# Substitutions in a nanobody designed against an Asgard AsnC/Lrp protein

The target was an AsnC/Lrp transcription regulator ligand binding domain-containing protein from the Asgard group.

Target sequence: MIKGLMVIKAEAGRWKAVVEELRKLKKIKSISTLAGIYDLLVEIQVNEMEELNEIMLEKIDRIEGIINTNTFIVLKDYK

Starting nanobody, numbered sequentially along the chain: EVQLVESGGGLVEAGGSLRLSCVASGLVVLIHGMAWFRQVPGQEREFVSHIRWYRDSTYYADSVKGRFTISRDNAKNAMYLQMNELKPDDTAVYYCAASNGRIRNPGDASLYNFWGQGTQVTVSS

Predicted starting complex, target first:
Amino acid sequence: MIKGLMVIKAEAGRWKAVVEELRKLKKIKSISTLAGIYDLLVEIQVNEMEELNEIMLEKIDRIEGIINTNTFIVLKDYK
Amino acid sequence: EVQLVESGGGLVEAGGSLRLSCVASGLVVLIHGMAWFRQVPGQEREFVSHIRWYRDSTYYADSVKGRFTISRDNAKNAMYLQMNELKPDDTAVYYCAASNGRIRNPGDASLYNFWGQGTQVTVSS
Repeated sequence: MIKGLMVIKAEAGRWKAVVEELRKLKKIKSISTLAGIYDLLVEIQVNEMEELNEIMLEKIDRIEGIINTNTFIVLKDYK
Repeated sequence: EVQLVESGGGLVEAGGSLRLSCVASGLVVLIHGMAWFRQVPGQEREFVSHIRWYRDSTYYADSVKGRFTISRDNAKNAMYLQMNELKPDDTAVYYCAASNGRIRNPGDASLYNFWGQGTQVTVSS
């Protein structure tokens, strides 16, 4: 199980449309709105690294209204 | 994390050609796009070209359009810059850069997370 976290900066007034496109993607486990320099936090869980690349590069990258993203691979969760 | 190493710089006469290479290693799955920047001492880094890592989408600064071609070889984790019709104004240290996310404005150097140490290109007249 591979967990990715992605922060998204959306164009002004476009974050709702971005959320609606993200909700169509099955491997996204959560979408959170943020107060800060990014607008959204997305949690992605996949079985293989190639699947994470497909979601990021083929699906999320095609969504209109995104200015920038940054992706992180979770190495360890602490409870 | 991600390490970037440039090569292929050198001294060339005006009108000549050089091919720069950048090889990525480490957590290369984090790379969404790669770019070339260049810098003359005392100036800010200038955007040269950008390529998306898993798509054939390229961008060029106006000053290099038609003369430079960016390309990639994902099997080798490598990016290339073919520089033709070189001019003295192309003299600079060329840096390889990579981002861990989508970038709307590829010319904004602050959006790139990983950088090489640079390779010198000198174009004599």

All structures and binding outcomes here were computational predictions, with nothing measured in an assay.

## 1. His32→Ser

The nanobody's His32, in CDR1, rested against Leu57 on a target helix. In simulations of the complex, the His32→Ser variant was predicted to bind less favorably than the starting design. The model could not place it reliably, so its contacts were unknown. Serine may have been too short to fill the ring's space.

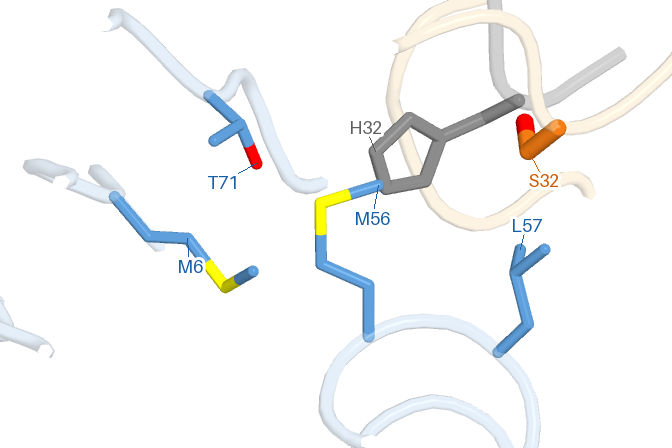
His32→Ser near target Met56, Leu57 and Thr71, with the old side chain gray, the new one orange and target residues blue. Here and below, any dashes link polar atoms that lie close in one sampled model; a bond that most other predictions lack is treated as absent in the text.

## 2. Asn100→Ile

Asn100 in CDR3 lay along a target strand, hydrogen bonding to its Asn70 and pairing backbones with its Thr71. Against the current lead, still the starting design, Asn100→Ile was predicted to make a poorer binder. No dependable pose emerged. Isoleucine's side chain cannot hydrogen bond, which probably mattered at this polar site.

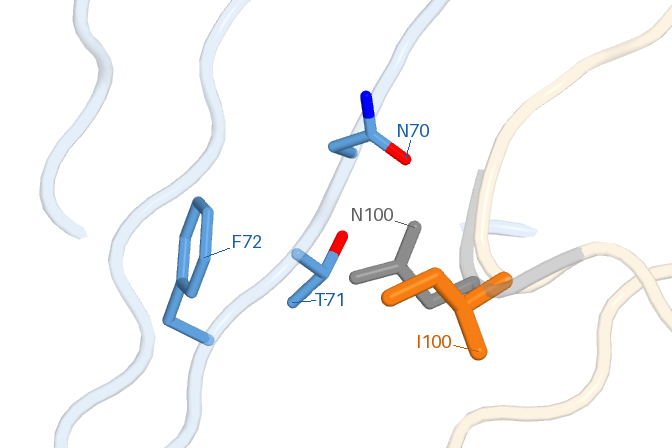
Asn100→Ile beside target Asn70, Thr71 and Phe72.

## 3. Arg55→Lys and Leu111→Asp

Arg55 in CDR2 formed a salt bridge with target Asp61 while sitting near the like-charged target Arg62. Leu111 in CDR3 touched target Asn68. According to the model, the pair likely diminished binding. The placement was too uncertain to read. Lysine kept the positive charge, whereas aspartate put a charge at a hydrophobic position, but neither could be blamed alone.

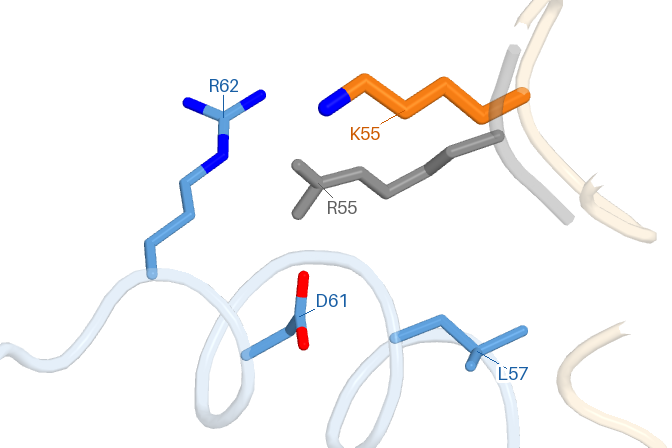
Arg55→Lys near target Leu57, Asp61 and Arg62.

## 4. Tyr54→Thr and Arg102→Tyr

Tyr54 in CDR2 leaned on target Leu57. Arg102 in CDR3 touched target Asp61 and Ile66, hydrogen bonded to the backbone of target Asp61 and Ile63, and paired backbones with target Thr69. In simulations, this variant was predicted to bind far more favorably, and it became the current lead.

Thr54 still reached target Leu57. Tyr102 gave up arginine's side-chain hydrogen bonds, kept its other contacts and added target Ile67, while the nanobody's Arg104 settled against target Glu11. An aromatic ring plausibly suited the isoleucine-lined surface, although the credit could not be divided between the substitutions.

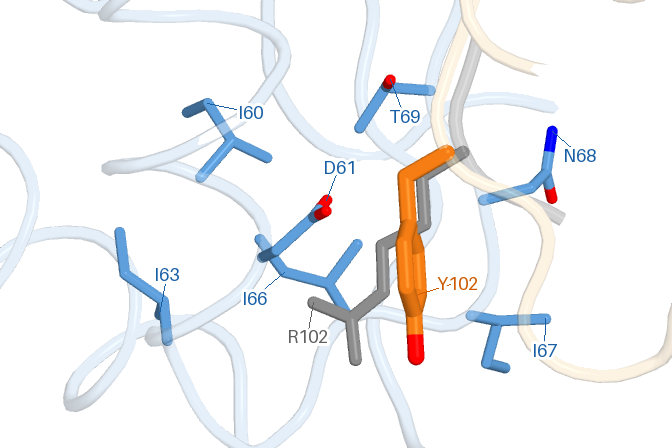
Arg102→Tyr among target Asp61, Ile63, Ile66, Ile67 and Thr69.

## 5. Pro106→Val

Pro106 in CDR3 had no persistent contact with the target. Pro106→Val was predicted to make a better binder and was carried forward. Valine also stayed clear of the target, and the nanobody's Arg52 lost its salt bridge with target Asp61. The contacts did not explain the gain, though removing proline's backbone constraint may have helped the loop settle.

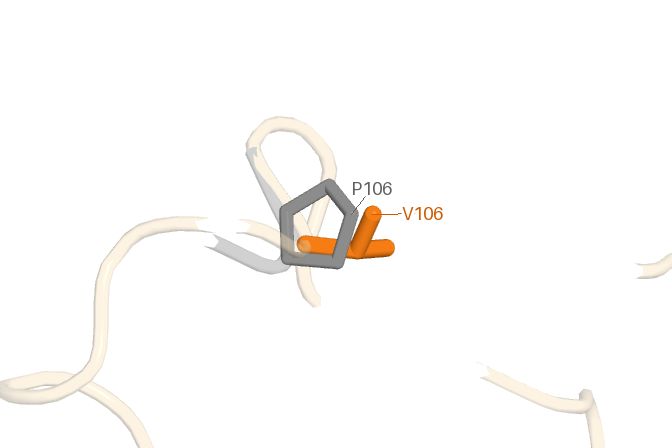
Pro106→Val, with no target residue close enough to draw.

## 6. Val29→Ile and Thr54→Asn

Val29 in CDR1 touched Met49 on a target helix. Thr54 contacted target Leu57 and, in this lead, hydrogen bonded to target Glu58. By the model's account, the pair likely had little effect on binding, and the current lead stayed.

The longer Ile29 also reached target Asn53, while Asn54 kept the leucine contact but lost the hydrogen bond. Either both substitutions were tolerated or their effects canceled.

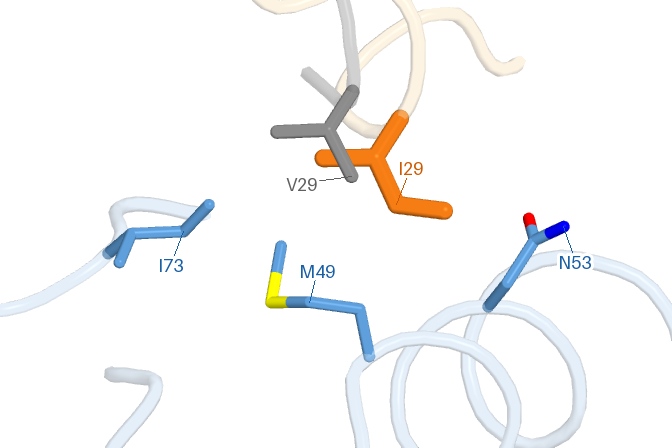
Val29→Ile near target Met49, Asn53 and Ile73.

## 7. Asn100→Asp

Asn100 hydrogen bonded to target Asn70 and, through both its side chain and main chain, to the backbone of target Thr71. In simulations, the Asn100→Asp variant was predicted to bind less favorably than the current lead.

Aspartate kept the other contacts but lost the side-chain bond to the target backbone, and the nanobody's Asn113 stopped hydrogen bonding to target Asn70. Aspartate matches asparagine in shape but lacks its NH2 donor, which was probably what this site needed.

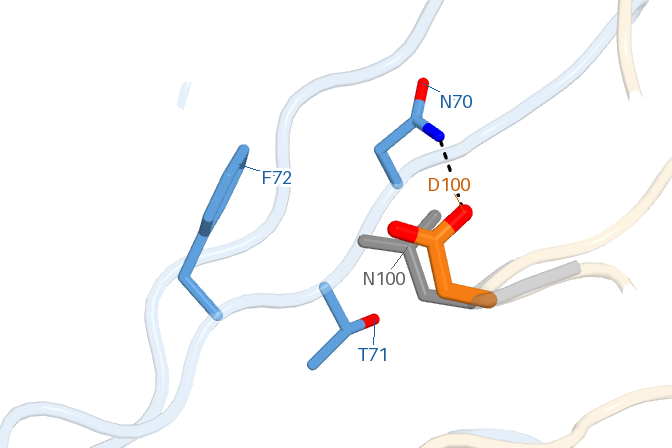
Asn100→Asp beside target Asn70, Thr71 and Phe72.

## 8. Leu30→Phe and Arg104→Met

Leu30 in CDR1 sat against Ile73 on a target strand. Arg104 in CDR3 lay against target Glu11 and Ile67, forming a salt bridge with the former and pairing backbones with the latter. It also hydrogen bonded to the backbone of target Ile66. The pair was predicted to make a much poorer binder than the current lead.

Phe30 still touched target Ile73. Met104 preserved the packing and backbone pairing but lost arginine's polar side-chain contacts, and the nanobody's Asn113 let go of target Asn70. The missing charged group was a plausible cause, though the bulkier Phe30 may have contributed.

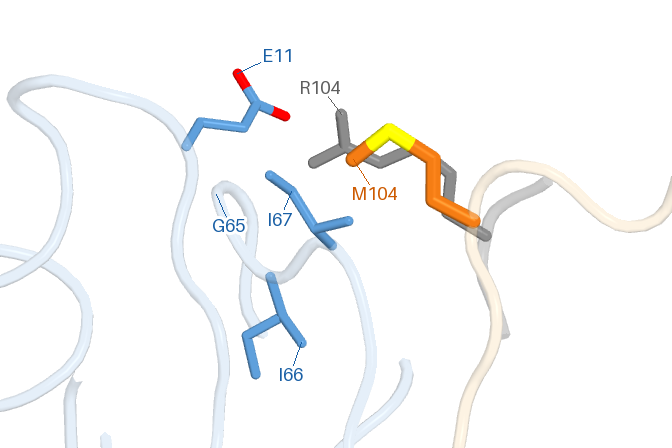
Arg104→Met near target Glu11, Ile66 and Ile67.

## 9. Arg55→Gly

Arg55 still formed its salt bridge with target Asp61. According to the model, Arg55→Gly likely enhanced binding greatly, and this variant became the current lead.

Gly55 made no lasting target contact, and Thr54 lost its hydrogen bond to target Glu58. However, Leu30 now touched target Thr71, and Asn100's backbone gained a further hydrogen bond to that residue. Removing a long side chain, or giving CDR2 glycine's flexibility, may have let the nanobody seat better. The salt bridge had apparently been dispensable.

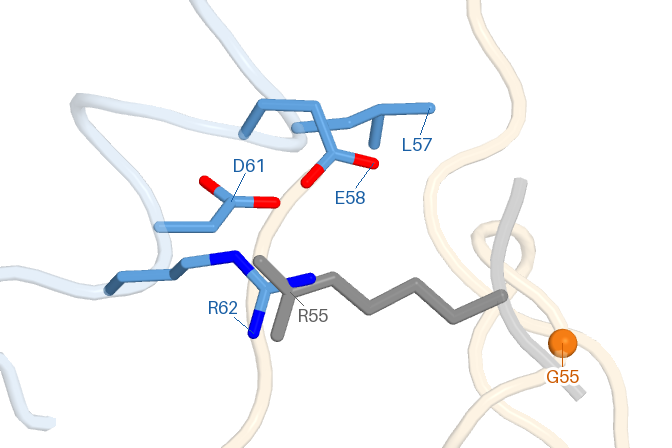
Arg55→Gly near target Leu57, Glu58, Asp61 and Arg62.

## 10. Leu27→Gly and Thr54→Ile

Leu27 in CDR1 had no regular target contact, and Thr54 rested on target Leu57. In simulations, this variant was predicted to bind far less favorably than the current lead.

Gly27 remained off the target, Ile54 kept the leucine contact, and Leu111 met target Asn68. Elsewhere, Val29 and Asn100 lost backbone hydrogen bonds to target Asn53 and Thr71, respectively, and His32 lost touch with target Met56. A looser CDR1 or the larger Ile54 could have shifted the fit.

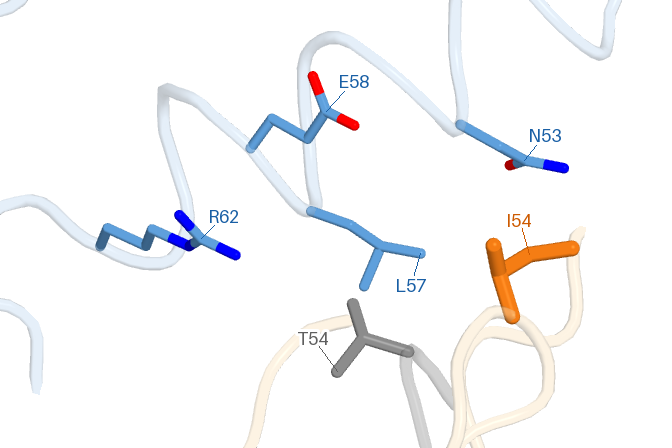
Thr54→Ile near target Asn53, Leu57, Glu58 and Arg62.

## 11. Val29→Ala and Asn105→Asp

Val29 touched target Met49, and its backbone hydrogen bonded to target Asn53. Asn105 in CDR3 made no consistent target contact. The pair was predicted to leave binding about unchanged, so the current lead was kept.

Ala29 preserved valine's contacts and Asp105 stayed off the target, although Arg104 lost its hydrogen bond to the backbone of target Ile66. A methyl group seemed sufficient at position 29.

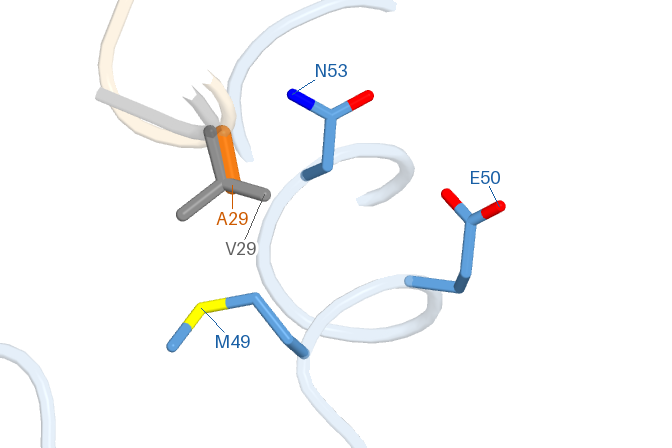
Val29→Ala near target Met49, Glu50 and Asn53.

## 12. Gly101→Ser

Gly101 only grazed target Thr69 and Asn70, but it sat between CDR3 residues that paired with that strand. By the model's account, Gly101→Ser likely diminished binding severely. The variant could not be positioned with confidence. There may have been no room for a side chain, or the loop may have needed backbone angles that favor glycine.

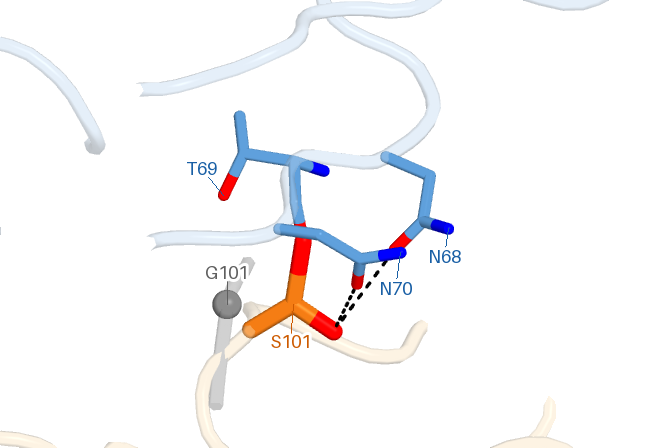
Gly101→Ser beside target Asn68, Thr69 and Asn70.

## 13. His32→Arg and Tyr102→Asn

His32 now nestled against target Met56 and Leu57 and hydrogen bonded to target Asp61 and Thr71. Tyr102 covered target Asp61, Ile66 and Ile67 while pairing backbones with target Thr69. In simulations, this variant was predicted to bind far less favorably than the current lead.

No trustworthy pose was available. Arginine may have overfilled histidine's site, and asparagine offered much less surface than tyrosine, but their effects could not be separated.

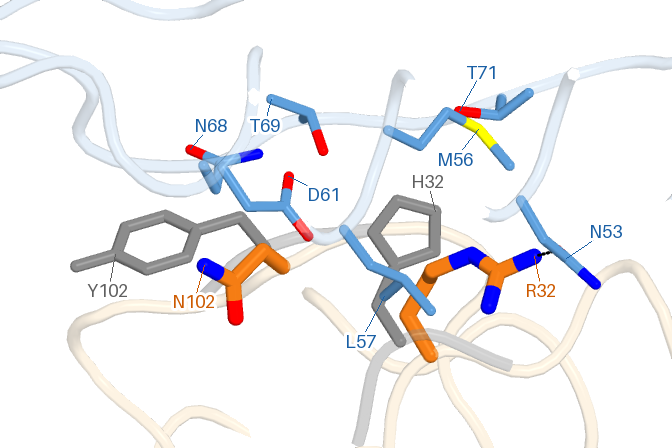
His32→Arg and Tyr102→Asn near target Met56, Leu57, Asp61, Thr69 and Thr71.

## 14. Thr54→Ile and Arg104→Gly

Thr54 touched target Leu57, while Arg104 engaged target Glu11, Ile66 and Ile67. Against the current lead, the pair was predicted to make a much poorer binder.

Ile54 held its contact, but Gly104 retained only the backbone pairing with target Ile67. His32, Tyr102 and Leu111 picked up contacts, whereas Leu30 left target Thr71 and Val29 and Asn100 lost the same backbone hydrogen bonds as in variant 10. Losing arginine probably hurt, yet those recurring losses also cast suspicion on Ile54.

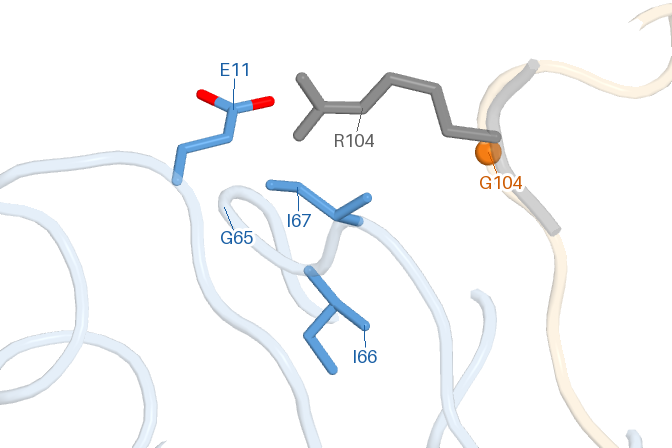
Arg104→Gly near target Glu11, Ile66 and Ile67.

## 15. Leu30→Tyr and Asn100→Leu

Leu30 contacted target Thr71 and Ile73, and Asn100 hydrogen bonded to target Asn70 and Thr71. According to the model, the pair likely weakened binding sharply.

Tyr30 touched only target Ile73, Leu100 kept only the backbone pairing with target Thr71, and Leu111 met target Asn68. The result fitted a need for the amide at position 100, although an aromatic ring at position 30 may also have been too bulky.

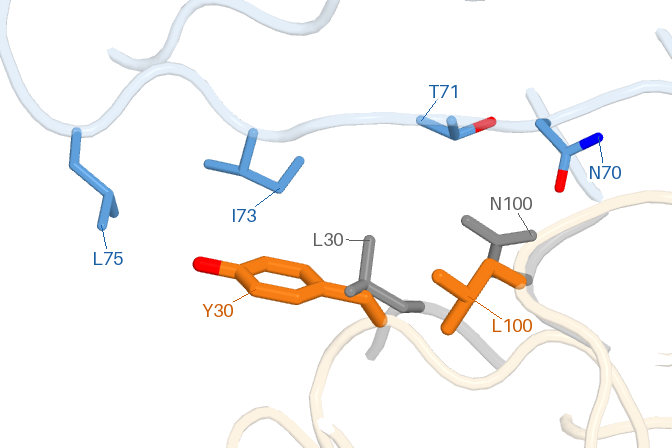
Leu30→Tyr and Asn100→Leu near target Asn70, Thr71, Ile73 and Leu75.

## 16. His32→Gly

His32 linked the target's helix (Met56, Leu57, Asp61) with its strand (Thr71). In simulations, the His32→Gly variant was predicted to bind far less favorably than the current lead.

Glycine merely brushed target Leu57. In CDR3, Asn100 lost a backbone hydrogen bond to target Thr71, and Arg104 lost its bond to the backbone of target Ile66. Histidine's compact polar ring probably both filled this site and steadied the wider interface.

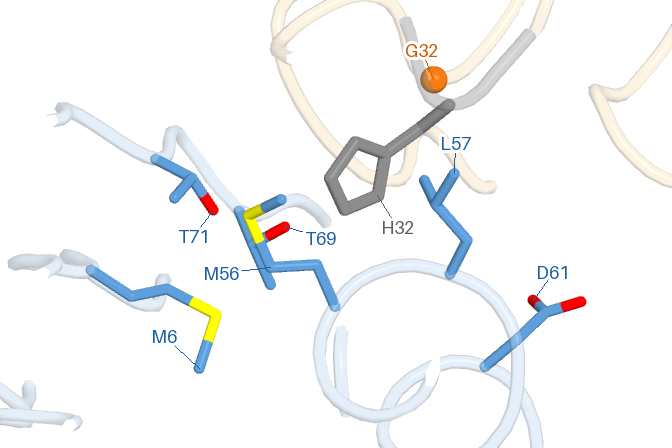
His32→Gly among target Met56, Leu57, Asp61 and Thr71.

## 17. Tyr102→Glu

Tyr102 lay across target Asp61, Ile66 and Ile67. Against the current lead, Tyr102→Glu was predicted to make a poorer binder.

Glutamate kept the backbone bonds to target Thr69 but lost the isoleucines and placed a negative charge beside target Asp61. CDR1's contacts rearranged, and the nanobody's Arg52 bonded to the backbone of target Leu57 while approaching the like-charged target Arg62. Lost hydrophobic contact and repulsion were the likely costs.

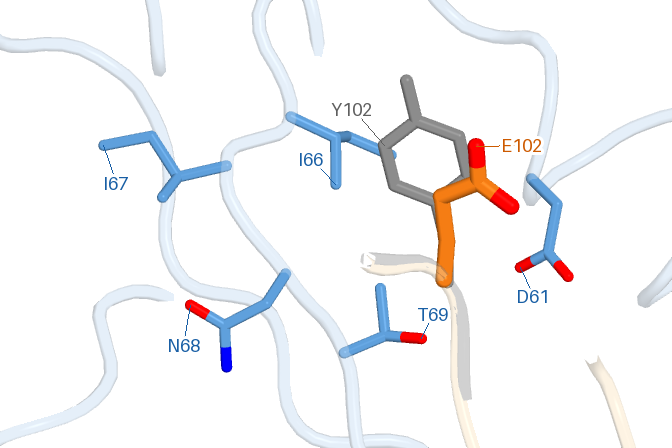
Tyr102→Glu near target Asp61, Ile66, Ile67 and Thr69.

## 18. Val29→Gly and Tyr102→Gly

Val29 contacted target Met49 and Asn53, and Tyr102's ring covered target Asp61, Ile66 and Ile67. By the model's account, the pair likely diminished binding greatly.

Gly29 only skimmed the target helix, Gly102 kept just its backbone bonds to target Thr69, and Arg52 made the same new contacts as in variant 17. Backbone pairing apparently could not compensate for the missing side chains, though neither substitution was isolated.

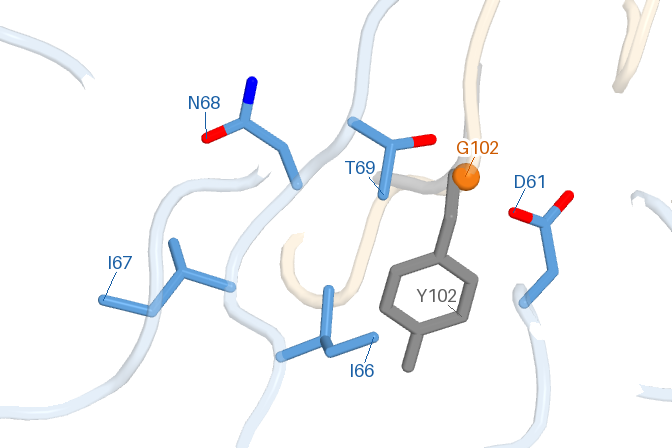
Tyr102→Gly near target Asp61, Ile66, Ile67 and Thr69.

## The final design and what the target favored

The best design overall was variant 9, carrying Tyr54→Thr, Arg55→Gly, Arg102→Tyr and Pro106→Val. It had a confidently modeled interface and was predicted to bind far better than the starting nanobody.

Final sequence: EVQLVESGGGLVEAGGSLRLSCVASGLVVLIHGMAWFRQVPGQEREFVSHIRWTGDSTYYADSVKGRFTISRDNAKNAMYLQMNELKPDDTAVYYCAASNGYIRNVGDASLYNFWGQGTQVTVSS

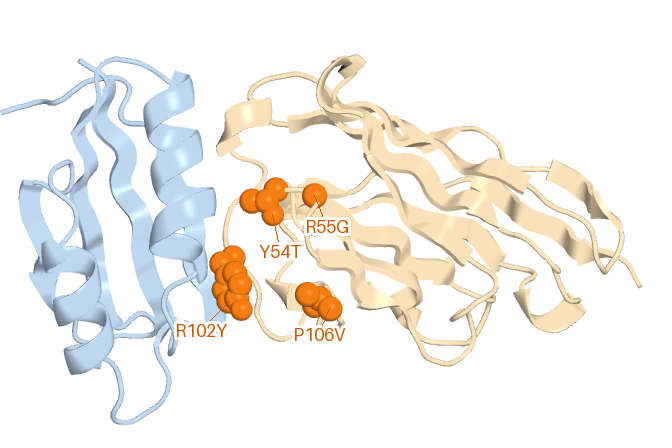
The final complex, with the target pale blue, the nanobody pale orange and side chains that differ from the start as orange spheres.

The predictions favored a CDR3 that paired backbones with the target strand at Ile67, Thr69 and Thr71. Along that loop, they favored an amide at Asn100, no side chain at Gly101 and an aromatic ring at Tyr102 over the target's isoleucines. Arg104 supplied a long, positive side chain for target Glu11, though it was only ever replaced alongside another substitution.

In CDR1, the model preferred His32 for both packing and hydrogen bonding between helix and strand, with aliphatic residues at positions 29 and 30 facing target Met49 and Ile73. In CDR2, it favored a small polar residue at 54 against target Leu57 and glycine at 55, while the nanobody's Asp56 formed a salt bridge with target Arg62. Valine outperformed proline at 106 without any steady target contact.

The predictions argued against shrinking His32, replacing Asn100 with a hydrophobic or acidic residue, enlarging Gly101, or placing a negative charge at 102 beside target Asp61. Aromatics at 30, isoleucine at 54 and loss of Arg104 also looked unfavorable, on the weaker evidence of paired substitutions.